Client: What is the target?

Consultant: It is TRAF-interacting protein with FHA domain-containing protein B, from a monotreme, possibly just one domain of it. The site is mostly a surface of strands, mixing polar and hydrophobic side chains.

Client: Here is the target sequence: MEKSVTILQIYLHHPQQDSGIFRDIPQCLHHDDTNLLFGRGHDAHLKFRLPGISRQHMCLEPYLEKGNVSLGFCLKILSKNSKVWVNGFSLKYLQQVPLTDVSQIMFAGIQMVIHIEAAFPGKSLLATFISAAHL

And here is the starting binder, a nanobody: QVQLQESGGGLVQPGGSLRLSCAASGDISSLLVMGWYRQSPGKQRELVATISRRGSAFHVYSVKGRFTISRENAKNAWYLQMNSLKPEDTGVYYCHADHFDGSISWGQGTQVTVSS

Predicted starting complex, target first:
């Protein structure tokens, strides 16, 4: 029996241009089950080439709810001055919100849609990234 | 490996409706999230809607309330019901499917034209 992995499917879109800002985003990322950092900085696991994005902009943090066998994910805002919306709600610096099975995140003109298909403790994180610029 | 076939495109007047279908064949056991993109002339391909294996759907704001994605897991098919069509909806519509191994399958596209 093959082992379960954490699977996130992440759709990225920017309405005015697709060149450059997603060039460092891989089609697929294998990561451990630690926090996933989004930003413009060297330390970001997912790097966006856009000046309106902080070096450490936000992170996706796994958690295990009491009684659950599968991981949930929170999105935590690390940018002090940028607007981030999760499912239509604006978040402030250091606020965090749990994601649902599918969530929309808007930041710096980027639309990001995250589907959480499977997530298990101690398994590798497989995140796939879909952008029309990669056609 | 996996072949995706779109159907249901065509020419329709503003306010009309179309239903797009996408059928998957081949090694379908790895399919997870499926969806639709579209591309208008001179523009980049853009996301329209996604639906997970469990039926969790997302629609972009410009089509929310007018378009509905659905899937039939038993038939390995998914659909885009498009109501209240506008000229701005004109374009080639592509179905896509994500696989658990990170690969992506695309259809060949079907033309939708909304004009008087």
């Amino acid at each position: 029996m093959e082992k379960s992995v954490t699977i996130l499917q992440i759709y990225l879109h920017h309405p005015q241009q697709d060149s450059g800002i997603f060039r460092d985003i891989p089609q697929c990322l294998h990561h451990d089950d630690t926090n996933l950092l989004f930003g413009r900085g060297h330390d970001a696991h997912l790097k966006f080439r856009l000046p309106g994005i902080s070096r450490q902009h936000m992170c996706l943090e796994p958690y295990l709810e009491k009684g659950n066998v599968s991981l949930g994910f929170c999105l935590k805002i690390l940018s002090k001055n940028s607007k981030v919306w999760v499912n239509g709600f604006s978040l402030k610096y250091l606020q965090q919100v749990p994601l649902t099975d599918v969530s929309q995140i808007m930041f710096a003109g980027i639309q990001m849609v995250i589907h959480i298909e499977a997530a298990f403790p101690g398994k590798s994180l497989l995140a796939t990234f879909i952008s029309a610029a990669h056609l | 490996q996996v072949q995706l076939q779109e159907s249901g495109g065509g020419l329709v007047q503003p306010g009309g409706s179309l239903r797009l279908s996408c059928a998957a064949s081949g090694d379908i056991s790895s399919l997870l999230v499926m969806g639709w993109y579209r591309q208008s002339p001179g523009k980049q391909r853009e996301l329209v809607a996604t639906i997970s294996r469990r039926g969790s759907a997302f629609h972009v704001y410009s089509v929310k309330g007018r378009f509905t994605i659905s899937r039939e897991n038993a038939k390995n098919a998914w659909y885009l019901q498009m109501n209240s069509l506008k000229p701005e909806d004109t374009g080639v519509y592509y179905c896509h499917a994500d696989h658990f191994d990170g690969s992506i399958s695309w259809g060949q596209g079907t033309q939708v034209t909304v004009s008087s």

Consultant: Numbering runs sequentially along each chain, with no antibody scheme. All the structures and binding effects we discuss are computed, not measured. Each change is made to the parent, the best binder so far.

Client: The first change is Asp98→Ser, in CDR3. The aspartate packs against target Gln9 and hydrogen-bonds to target Tyr11. Is the variant predicted to bind better, worse or the same?

Consultant: Better, so it becomes the parent. Serine gives up the Tyr11 bond and forms one to Gln9. A small neutral side chain may suit this partly covered spot because burying a charge is costly.

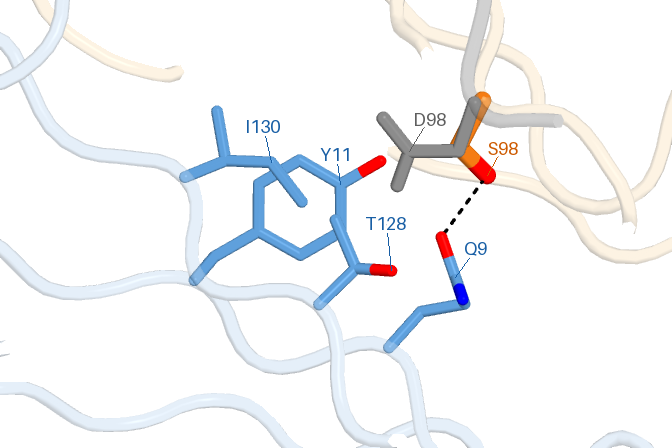
Asp98→Ser near target Gln9, Tyr11, Thr128 and Ile130, with the old side chain gray, the new one orange and target residues blue. In every panel, a dashed line is a polar contact in that particular model; a bond that most other predictions lack is treated as absent in the text.

Client: In Leu32→Pro/Phe58→Ile, the CDR1 leucine touches target Gln9, and the CDR2 phenylalanine rests on Gln104 and Val113. Is the pair expected to enhance or reduce affinity?

Consultant: It is expected to reduce it. Isoleucine keeps those partners and adds Val102, while proline trades Gln9 for Glu117. Binder Arg54 loses its hydrogen bonds to the target backbone. Proline may distort CDR1, but the two effects can't be separated.

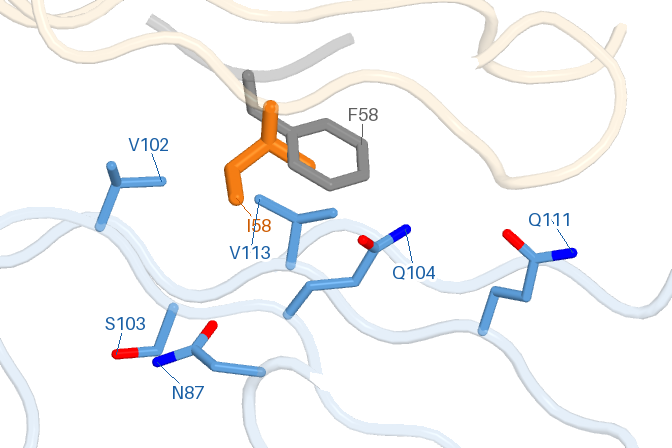
Phe58→Ile near target Val102, Gln104 and Val113.

Client: What does Thr50→Ile/Phe100→Tyr do to binding? Thr50, in CDR2, sits against target Tyr11 and His115, hydrogen-bonding to the latter. Phe100, in CDR3, only grazes Leu126.

Consultant: It weakens predicted binding sharply. Tyrosine reaches target Ile7 and hydrogen-bonds to Glu117, but isoleucine loses His115, and binder Ser98 loses its Gln9 bond. Removing threonine's hydroxyl may leave the histidine without a polar partner.

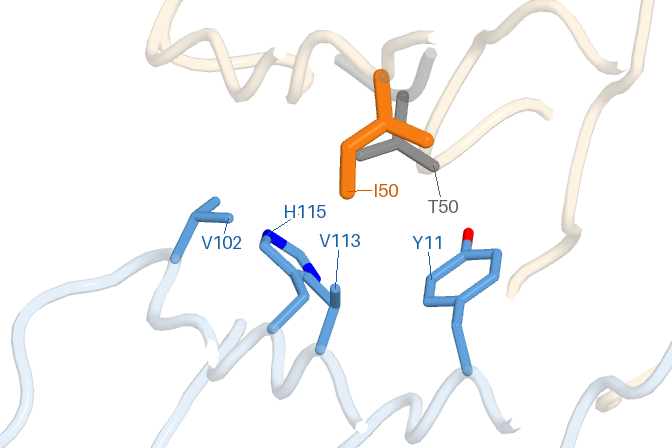
Thr50→Ile near target Tyr11, Val113 and His115.

Client: Val33, in CDR1, nestles among target Gln9, Tyr11, His115 and Glu117, and Ser56, in CDR2, hydrogen-bonds to target Asp101. With Val33→Arg/Ser56→Tyr, would the binder hold on more firmly?

Consultant: No, far less firmly in the prediction. Arginine forms a salt bridge with Glu117 but leaves Gln9 and Tyr11, and tyrosine hardly reaches Asp101. Binder Arg54 again loses its backbone bonds. The new charge pair apparently can't make up for the disturbed fit.

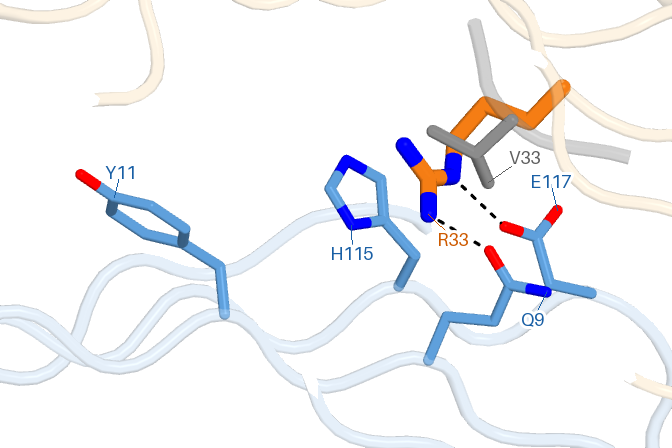
Val33→Arg near target Gln9, Tyr11, His115 and Glu117.

Client: Phe58→Leu replaces the ring lying on target Gln104 and Val113. Is that a stronger binder than the parent, or a weaker one?

Consultant: Neither; it is predicted to bind equivalently, and the parent stays. Leucine keeps both contacts and adds Val102 and Ser103. This patch seems to accept a hydrophobic side chain without needing a ring.

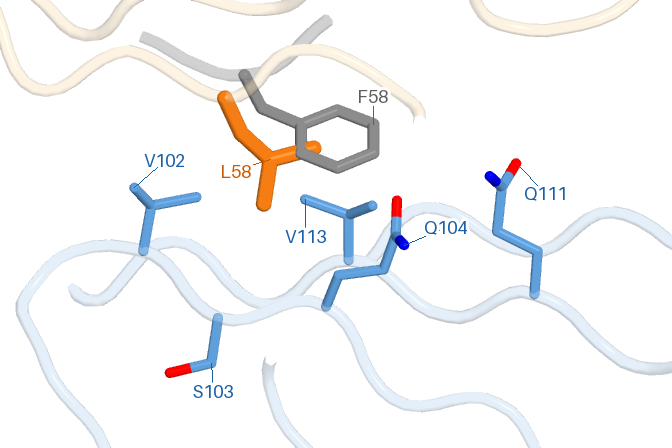
Phe58→Leu near target Val102, Ser103, Gln104 and Val113.

Client: Gly102, in CDR3, skims target Gln27, Cys28 and Thr128. Would Gly102→Leu make a stronger or a weaker candidate?

Consultant: Neither; the computed binding seems equivalent, so glycine stays. Leucine settles against Cys28, Leu126 and Thr128. There is apparently room here, but filling it brings no clear benefit.

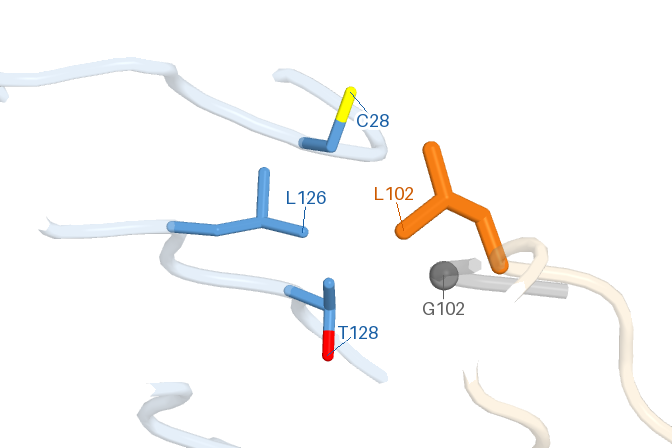
Gly102→Leu near target Cys28, Leu126 and Thr128.

Client: Val33→Tyr replaces the valine among target Gln9, Tyr11, His115 and Glu117. Is its predicted binding better, worse or the same?

Consultant: Much worse. Tyrosine keeps Gln9 and His115 but loses Tyr11. It hydrogen-bonds to the Glu117 backbone, while binder Arg54 loses its own bond there. The ring is probably too bulky for the space valine fills.

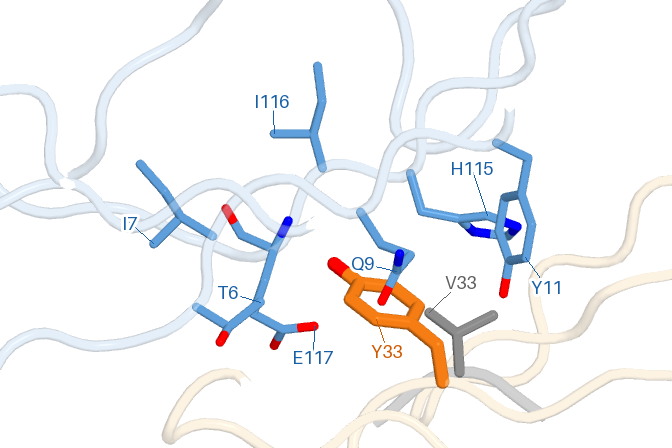
Val33→Tyr near target Gln9, Tyr11, His115 and Glu117.

Client: Val33→Tyr/Ser56→Val replaces that same valine and the serine bonded to target Asp101. Should we expect it to enhance or reduce affinity?

Consultant: Expect a large reduction. Tyrosine sits as before, and Val56 touches target Asp101 and Val102 with no hydrogen bond. Tyrosine alone already carries a large penalty, so we learn little about position 56.

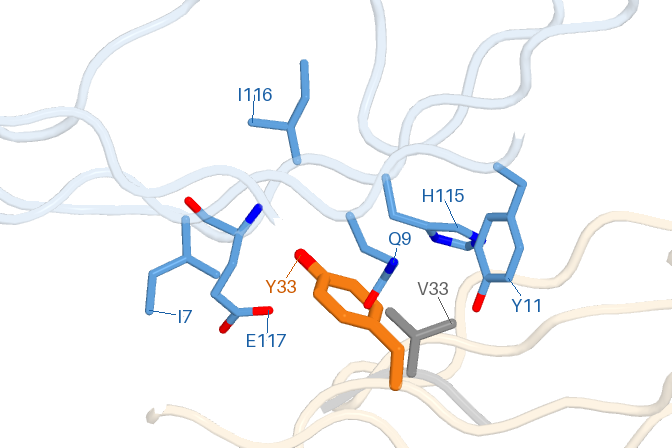
Val33→Tyr, from the variant with Ser56→Val, near target Gln9, Tyr11, His115 and Glu117.

Client: Leu32 touches target Gln9, and its neighbor Met34 has no lasting contact with the target. What does Leu32→Phe/Met34→Leu do?

Consultant: It strengthens predicted binding, and both changes enter the parent. Phenylalanine spreads across target Ile7, Gln9 and Glu117, and binder Arg53 gains a salt bridge to Glu117, though Arg54 loses its backbone bond there. The broad ring may cover the strands better. Leu34 stays off the target but could influence the loop, so the credit belongs to the pair.

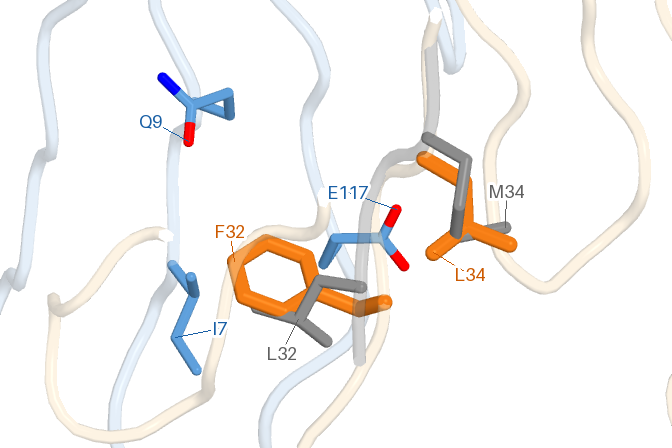
Leu32→Phe/Met34→Leu with target Ile7, Gln9 and Glu117.

Client: In this parent, Phe100 leans on target Ile7. Would Phe100→Tyr give a firmer hold?

Consultant: No, the modelled hold is about as firm as before, so phenylalanine stays. Tyrosine leaves Ile7 and just brushes Leu126, while binder Arg53 swaps its Glu117 salt bridge for a backbone hydrogen bond. That points toward Thr50→Ile as the problem in the earlier pair, although the parent differs.

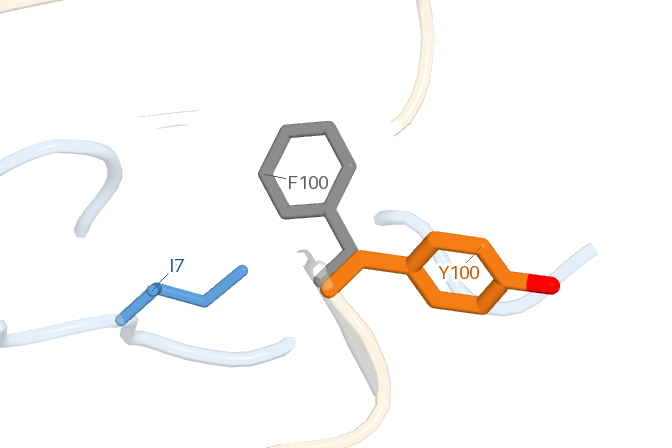
Phe100→Tyr near target Ile7.

Client: Phe32 covers target Ile7, Gln9 and Glu117, and Val33 meets Gln9, Tyr11 and His115. Is Phe32→Lys/Val33→Leu a stronger binder or a weaker one?

Consultant: A far weaker one, by prediction. Lysine makes only glancing contact, with no salt bridge to Glu117, and leucine loses Tyr11. Losing the flat ring and altering valine's fit could both contribute.

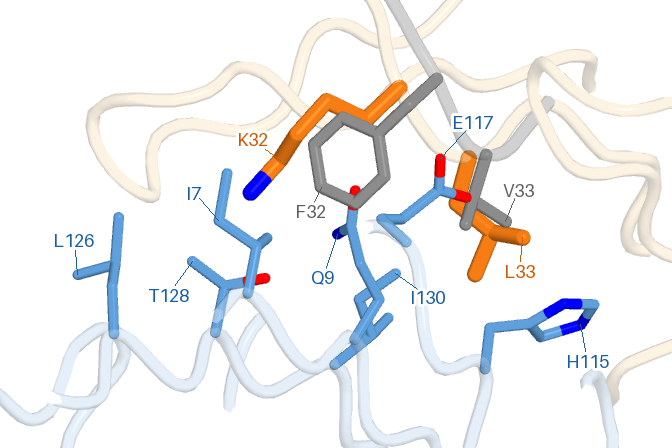
Phe32→Lys/Val33→Leu near target Ile7, Gln9, His115 and Glu117.

Client: Arg54, in CDR2, forms a salt bridge with target Asp101 and bonds to the Ile116 backbone. Ser98 hydrogen-bonds to target Gln9. Would Arg54→Leu/Ser98→Leu be a stronger or a weaker candidate?

Consultant: Weaker, the prediction suggests. Leu54 has no stable target contact, and Leu98 touches Gln9 without bonding to it. Leucine can't replace any of those polar interactions, which probably explains the drop, though neither change is isolated.

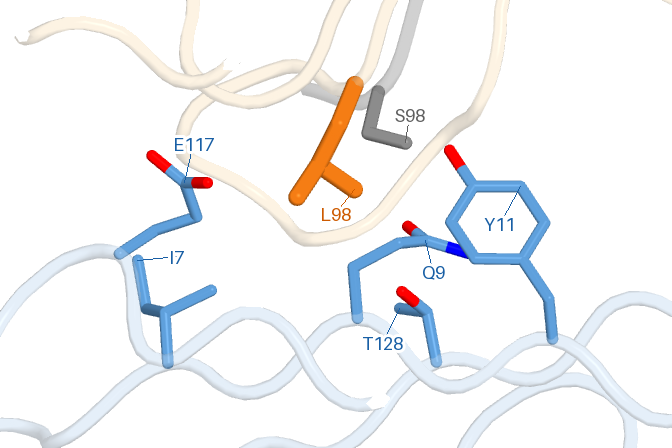
Ser98→Leu near target Ile7, Gln9, Tyr11 and Thr128.

Client: The binder's own Asp101, in CDR3, scarcely reaches target Leu126. Is Asp101→Pro predicted to be better, worse or the same?

Consultant: The same, and it isn't kept. Proline makes no persistent contact, and some contacts shift elsewhere. This position probably lies outside the working interface.

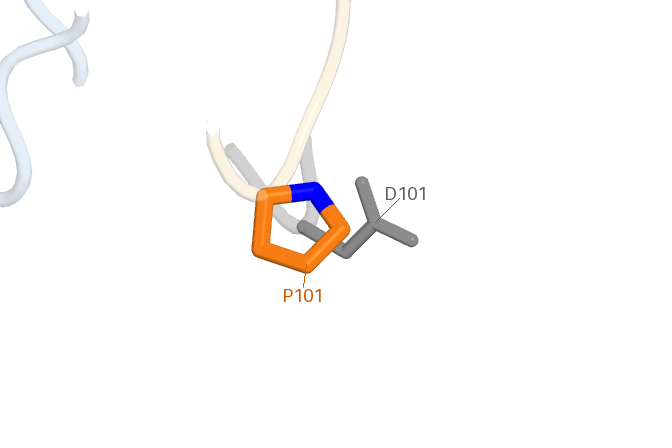
Asp101→Pro in the binder, with no target residue close enough to be drawn.

Client: Ser52, in CDR2, lightly touches target His115, and Ser98 bonds to Gln9. Is Ser52→Asn/Ser98→Phe expected to enhance or reduce affinity?

Consultant: It is expected to do neither, so the parent stands. Asparagine hydrogen-bonds to target Asp101 and rests on His115. Phenylalanine contacts Gln9, Tyr11, Thr128 and Ile130, and the binder backbone gains bonds to Gln9. However, binder Arg53 loses its salt bridge and Phe100 leaves target Ile7. Gains and losses may cancel, and position 98 evidently need not be small.

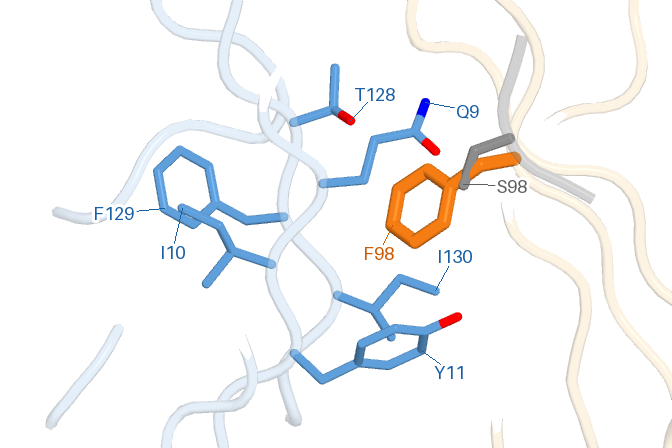
Ser98→Phe near target Gln9, Tyr11, Thr128 and Ile130.

Client: Ile104, in CDR3, lies against target Ile130. What does Ile104→His do to binding?

Consultant: It strengthens binding in the prediction, and this variant becomes the parent. Histidine keeps Ile130 and adds packing and a hydrogen bond with Thr128. A polar ring plausibly suits a spot where a hydroxyl adjoins a hydrophobic side chain. Binder Phe32 also reaches target His115 and Ile116, while Val33 and Thr50 come away from Tyr11.

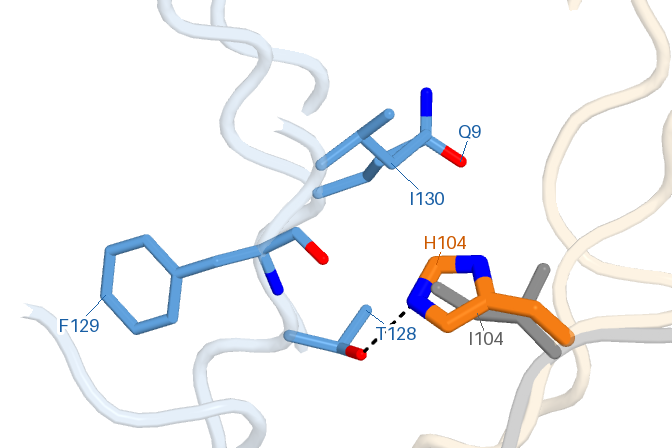
Ile104→His near target Gln9, Thr128 and Ile130.

Client: Binder Asp101 still only grazes target Leu126. Would Asp101→Thr tighten the hold?

Consultant: No, the predicted hold is about as firm as before, so aspartate stays. Threonine is just as peripheral. Binder Arg54 loses its salt bridge to the target's Asp101, so that bridge alone may not be essential.

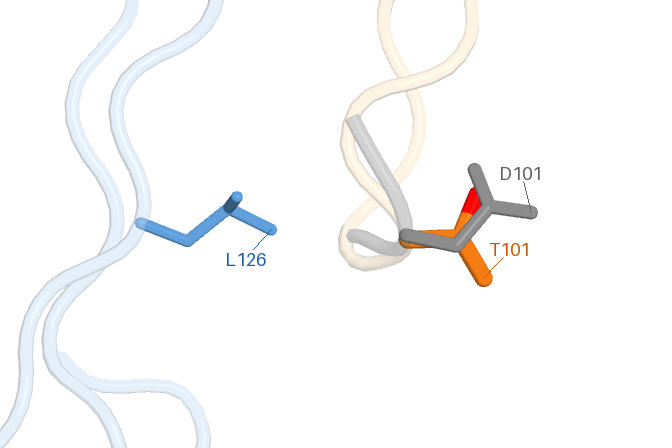
Asp101→Thr in the binder, near target Leu126.

Client: Val33 now rests on target Gln9 and His115. Does Val33→Ser give a stronger binder or a weaker one?

Consultant: A weaker one, as computed. Serine keeps His115 and hydrogen-bonds to Gln9 and Glu117, but binder Phe32 loses target Leu8, His115 and Ile116. Since larger replacements also fare badly, valine's compact, branched shape probably both fits the space and positions its neighbor.

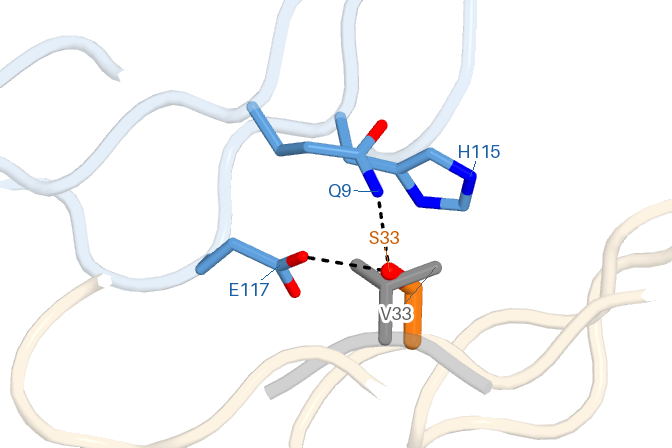
Val33→Ser near target Gln9, His115 and Glu117.

Client: Which design is best overall?

Consultant: The one carrying Leu32→Phe/Met34→Leu/Asp98→Ser/Ile104→His. It is predicted to bind far better than the start, with a confidently modelled interface.

Its sequence is: QVQLQESGGGLVQPGGSLRLSCAASGDISSLFVLGWYRQSPGKQRELVATISRRGSAFHVYSVKGRFTISRENAKNAWYLQMNSLKPEDTGVYYCHASHFDGSHSWGQGTQVTVSS

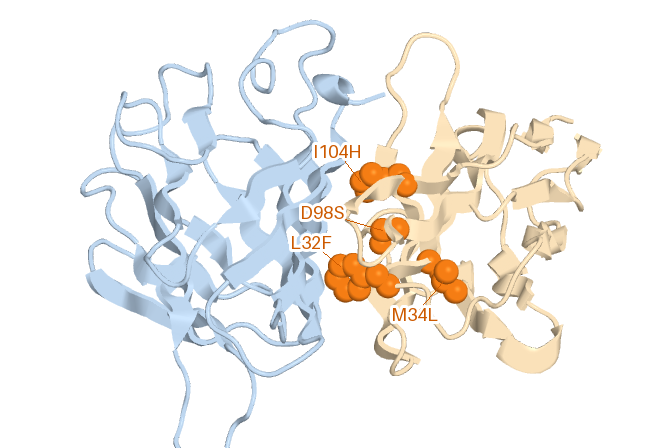
The final complex, with the target pale blue, the binder pale orange and side chains that differ from the start as orange spheres.

Client: So what does this target want from a binder?

Consultant: The predictions favor close coverage of its strands, with well-placed polar partners. In CDR1, that means Phe32, introduced together with Leu34, across the target's Ile7 to Gln9 and His115 to Glu117, and compact Val33 beside it. In CDR3, they favor neutral Ser98 bonding to target Gln9, and His104 spanning Thr128 and Ile130.

In CDR2, they support keeping Thr50's hydroxyl for target His115 and, less certainly, Arg54 and Ser56 facing target Asp101. Position 58 takes phenylalanine or leucine. Framework residues Tyr37, Leu47 and Trp106, never varied, complete the cover over target Tyr11, Ile130 and Leu135.

The predictions argue most clearly against replacing Val33, whether with something bulkier or with serine. Proline or lysine at 32 and hydrophobic replacements at 50 or 54 also look unfavorable, though each appears only in a pair. The changes tried at binder positions 100 to 102 offer no clear gain, and added contacts help little when they displace existing ones.